# Side-chain edits to a minibinder against a *Dyadobacter* lipocalin-like protein

A phenylalanine at the very end of the target chain marked one edge of the binding site, which otherwise lay mostly across β-strands. The target was a lipocalin-like domain-containing protein from *Dyadobacter*, and the binder was a 64-residue minibinder.

Target sequence: MKNKTKSFMIILSLLLTAGRCDPPEGWDAGGPIEMYLHGMWKLIKVVTPTDTLIGSQIGYNEILNNTYKDGIGYDSTFRNDTVFAVHIRLKNPLPVSKTKDMTILMYYRGGLQRFHKIIRTNYITTLETSDYLKEVGTDADSVKYIYGRF

Starting binder sequence: MEERFDPDDGVVEVYDPDQGRYLKIPIDLDALAQEAKDEEEFERLREFIEEQARELLKRLLRRR

In the starting complex, the binder's second helix ran across the target's sheet from Tyr74 to the terminal Phe150. Its second strand formed a backbone hydrogen bond with target Val83, and its first helix rested near target Val86. All structures and outcomes described here were computed, and none was checked by experiment.

## Ile25Val and Phe48Ile

Together, Ile25Val and Phe48Ile were predicted to strengthen binding. In the binder's second strand, Val25 kept the contact with target Phe78 but gave up Asp81 and Thr82. In the second helix, Ile48 stayed against target Lys69 and Tyr74 but no longer reached Thr67. Elsewhere, binder Glu41 gained packing with target Ile88, as did binder Gln52 with target Phe78. Smaller side chains may have let the helix settle more closely, although neither edit could be credited alone. Both were carried forward.

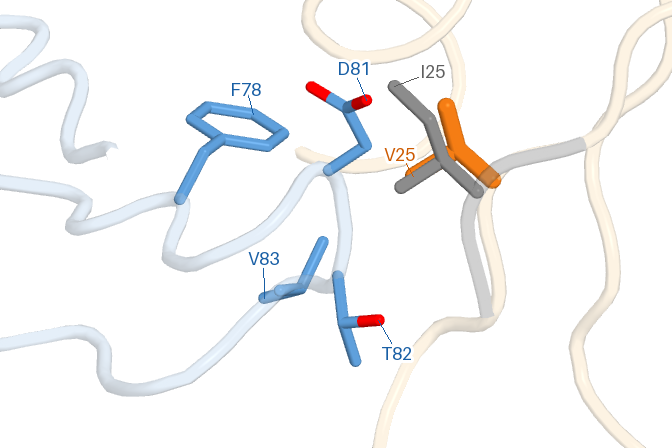
Ile25Val, with the old side chain in gray, the new one in orange, and target Phe78, Asp81, Thr82 and Val83 in blue. These views use one predicted model apiece and draw its polar contacts as dashes; the discussion ignores those that don't recur across predictions.

## Leu32Tyr

Leu32Tyr, in the first helix, was predicted to be strongly deleterious. Tyrosine touched target Val86 as leucine had, but binder Val25 lost target Phe78, and binder Pro26 lost both its packing against target Thr82 and its backbone hydrogen bond to Val83. The larger ring probably levered the binder's strand away from the target. Leucine was retained.

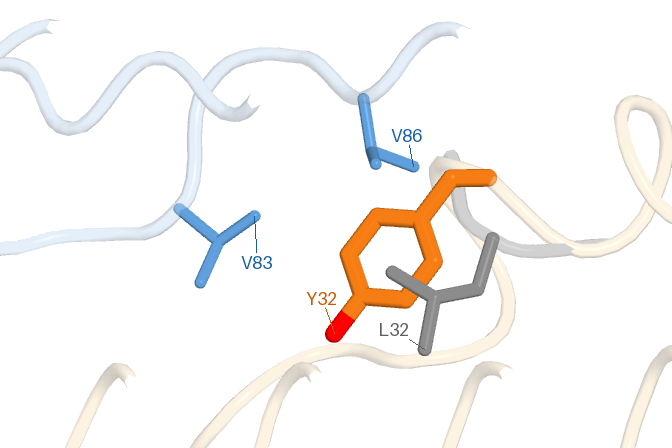
Leu32Tyr beside target Val83 and Val86.

## Arg59Tyr

The Arg59Tyr edit was predicted to weaken binding and was dropped. Arginine, late in the second helix, had lain against target Met40 and Phe150 and hydrogen-bonded to the Phe150 backbone; tyrosine kept only the Phe150 packing. Binder Glu55 and Arg63 also lost their respective contacts with target Met40 and Phe150. A rigid ring seemed less suited to this edge than a long, flexible side chain.

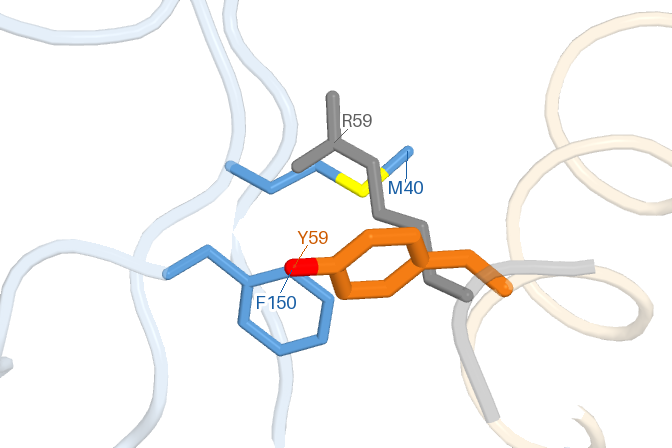
Arg59Tyr with target Met40 and Phe150.

## Leu45Met

Leu45Met was predicted to be very harmful. Both residues reached from the second helix to target Tyr74 and Ile88. With methionine, however, binder Glu35 lost packing against target Val86 and His87, and binder Glu41 against target Ile88. Compact, branched leucine may have seated both helices in a way the longer methionine could not. The running best was unchanged.

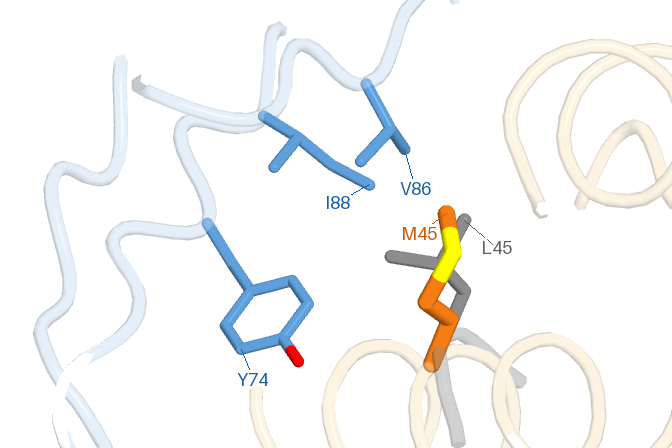
Leu45Met among target Tyr74, Val86 and Ile88.

## Ala31Val

In the first helix, Ala31Val was predicted to be beneficial. Alanine had only grazed target Phe84, whereas valine packed against both Phe84 and Ala85. The backbone of binder Pro26 also gained a hydrogen bond to target Thr82. The added methyl groups plausibly filled spare room over a nonpolar patch, and this candidate became the running best.

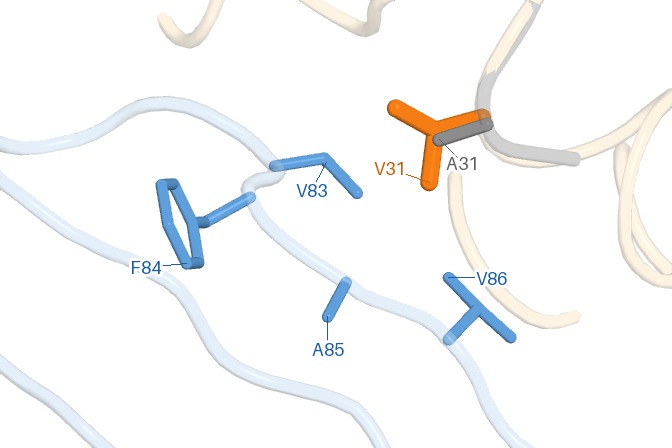
Ala31Val with target Val83, Phe84, Ala85 and Val86.

## Lys37Gln and Arg44Leu

The combination of Lys37Gln and Arg44Leu was predicted to be neutral. At binder loop position 37, glutamine packed against target Arg109, which lysine had scarcely reached. At position 44 in the second helix, leucine made only marginal contact with target Tyr74, as arginine had. Neither edit was kept.

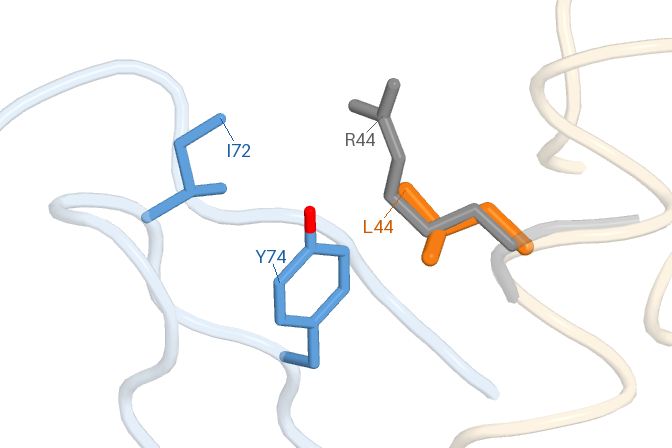
Arg44Leu near target Ile72 and Tyr74.

## Lys37Gly

Lys37Gly was predicted to be harmless, but brought no gain and was not adopted. Glycine, like lysine, lay at the fringe of target Arg109, suggesting that the lysine side chain had contributed little.

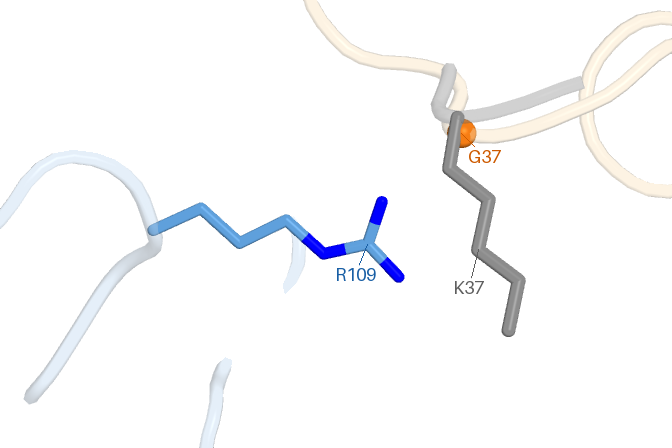
Lys37Gly next to target Arg109.

## Arg63Lys

Predicted binding was essentially unchanged by Arg63Lys. Near the end of the second helix, either residue rested on target Phe150, presumably because both offer an aliphatic stem to the ring. Arginine stayed.

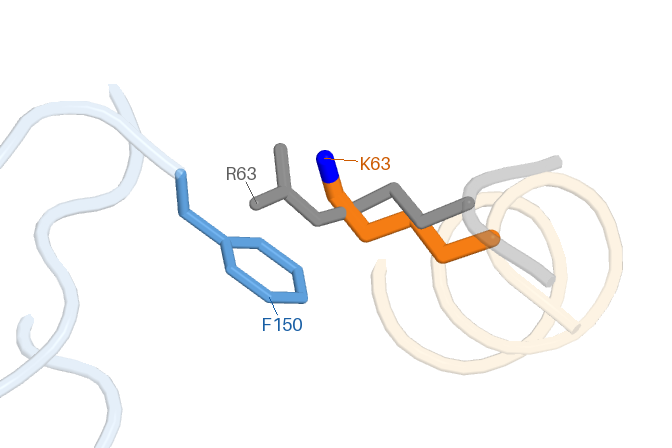
Arg63Lys beside target Phe150.

## Lys37Glu

The charge reversal Lys37Glu was predicted to be neutral. Glutamate replaced a glancing contact with packing and a salt bridge to target Arg109. In a loop, the cost of desolvating and ordering the pair may have offset their attraction. The edit was not carried forward.

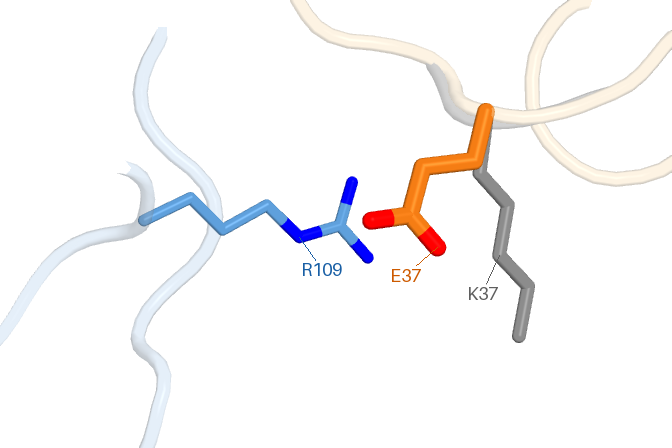
Lys37Glu with target Arg109.

## Glu55Asp

Glu55Asp made no appreciable difference to predicted binding. The shorter acid still reached target Met40 from the second helix, so the extra methylene appeared dispensable. The running best kept glutamate.

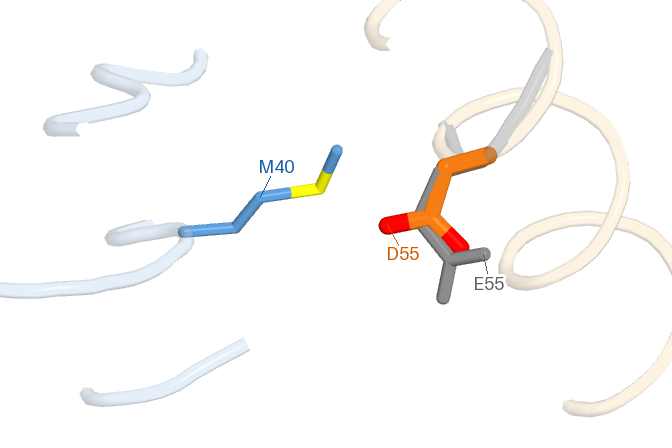
Glu55Asp near target Met40.

## Asp28Pro

Asp28Pro was predicted to be helpful. In the loop between the binder's second strand and first helix, aspartate had only brushed target Val83 in the running best. Proline packed against both Thr82 and Val83, although the hydrogen bond from the binder Pro26 backbone to target Thr82 was lost. The ring likely supplied nonpolar surface while stiffening the loop. This edit joined the running best.

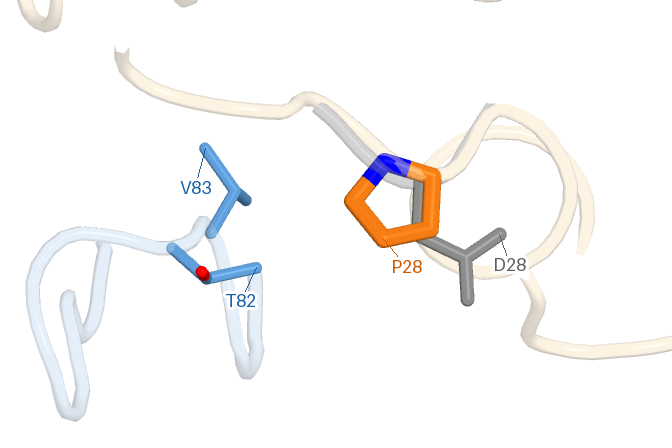
Asp28Pro with target Thr82 and Val83.

## Arg59Phe

Arg59Phe was predicted to be deleterious and was discarded. Phenylalanine preserved arginine's packing against target Met40 and Phe150, so the local contacts did not explain the result. Farther along the helix, binder Gln52 lost packing with target Thr67, and its hydrogen bond moved from the side chain of target Asn65 to the backbone. As with tyrosine, a ring here may have shifted the helix, or the lost positive charge may have mattered.

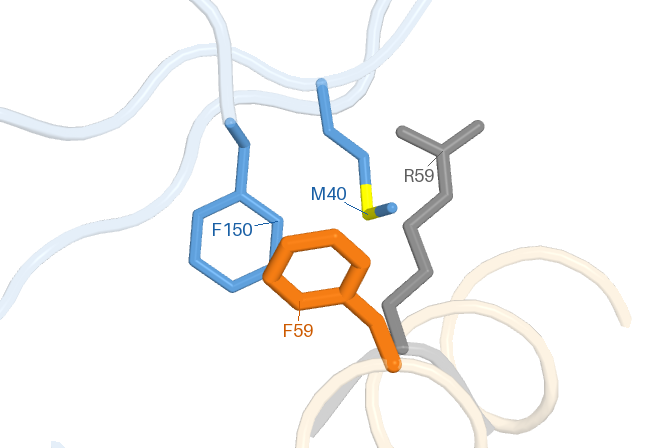
Arg59Phe alongside target Met40 and Phe150.

## Glu35Ala

A neutral effect was predicted for Glu35Ala, in the first helix. Glutamate had packed against target Val86, His87 and Ile88, with hydrogen bonds to the Ile88 backbone and, through its own backbone, to Arg109. Alanine retained only Val86, and binder Glu41 also lost its contact with target Ile88. The contacts did not explain why these losses were tolerated. Glutamate was kept.

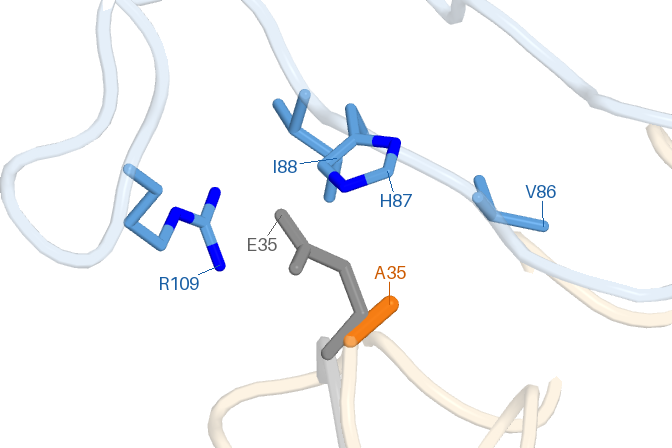
Glu35Ala with target Val86, His87, Ile88 and Arg109.

## Arg4Val

Arg4Val was predicted to leave binding about the same. Neither residue made a stable target contact from this loop near the binder's N-terminus, and the edit was set aside.

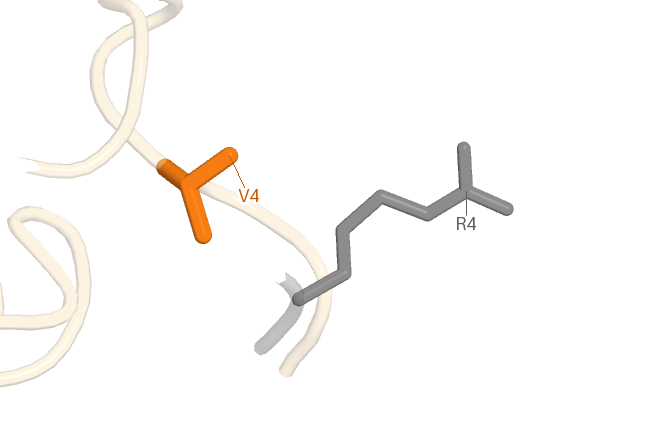
Arg4Val, with the old binder laid onto the new pose and no target residue close enough to be drawn.

## Pro28Gln

Pro28Gln was predicted to weaken binding substantially. Glutamine merely skimmed target Thr82 and Val83, where proline had packed, and a new hydrogen bond from binder Arg63 to the target Phe150 backbone did not compensate. Like the original aspartate, this flexible polar residue probably lacked proline's fit and backbone restraint. Proline remained.

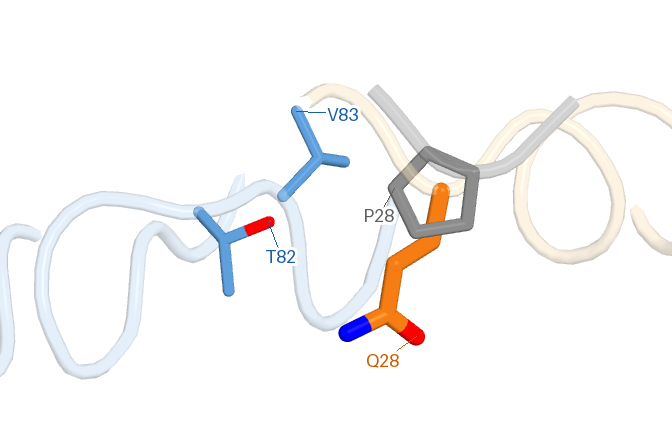
Pro28Gln beside target Thr82 and Val83.

## Lys24Gln

The Lys24Gln edit was predicted to be neutral and was not retained. Both side chains only grazed target Asp81 from the second strand, so the lysine's charge apparently added little.

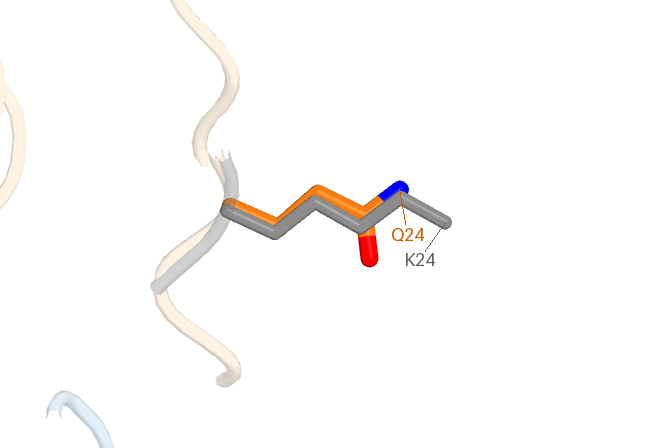
Lys24Gln, with no target residue near enough to be drawn.

## The resulting design

The best candidate overall carried Ile25Val, Asp28Pro, Ala31Val and Phe48Ile. It was predicted to be a large improvement on the starting binder, and its interface was modelled with confidence.

Final binder sequence: MEERFDPDDGVVEVYDPDQGRYLKVPIPLDVLAQEAKDEEEFERLREIIEEQARELLKRLLRRR

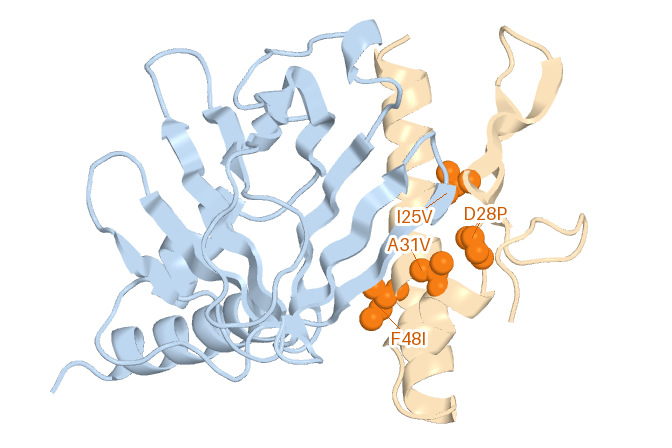
The final complex, with the target in pale blue, the binder in pale orange and the side chains that differ from the start as orange spheres.

## What the predictions favored

The predictions favored compact nonpolar side chains along the target stretch from Phe78 to Val86. Binder Pro28 against target Thr82 and Val83, and binder Val31 against target Ala85, each helped as a single edit. They sat near the backbone hydrogen bond between binder Pro26 and target Val83. Binder Val25 and Ile48 were supported only as a pair.

The second helix carried much of the remaining interface. Leucine was preferred to methionine at binder position 45, over target Tyr74, Val86 and Ile88, and flexible, charged arginine to aromatic rings at 59, against target Met40 and Phe150. Binder Ile49, Leu56 and Leu60 added hydrophobic packing, and Gln52 hydrogen-bonded to target Asn65, Thr67 and Ser76, although these positions were never varied.

The edits tried at binder positions 4, 24, 35, 37, 44, 55 and 63 changed little, even when one added a salt bridge. The choices to avoid, according to the predictions, were glutamine or aspartate at 28, tyrosine at 32, methionine at 45, and tyrosine or phenylalanine at 59. Several of these kept their own contacts while disturbing others, so the favored side chains were those that fitted locally and left the rest of the interface largely in place.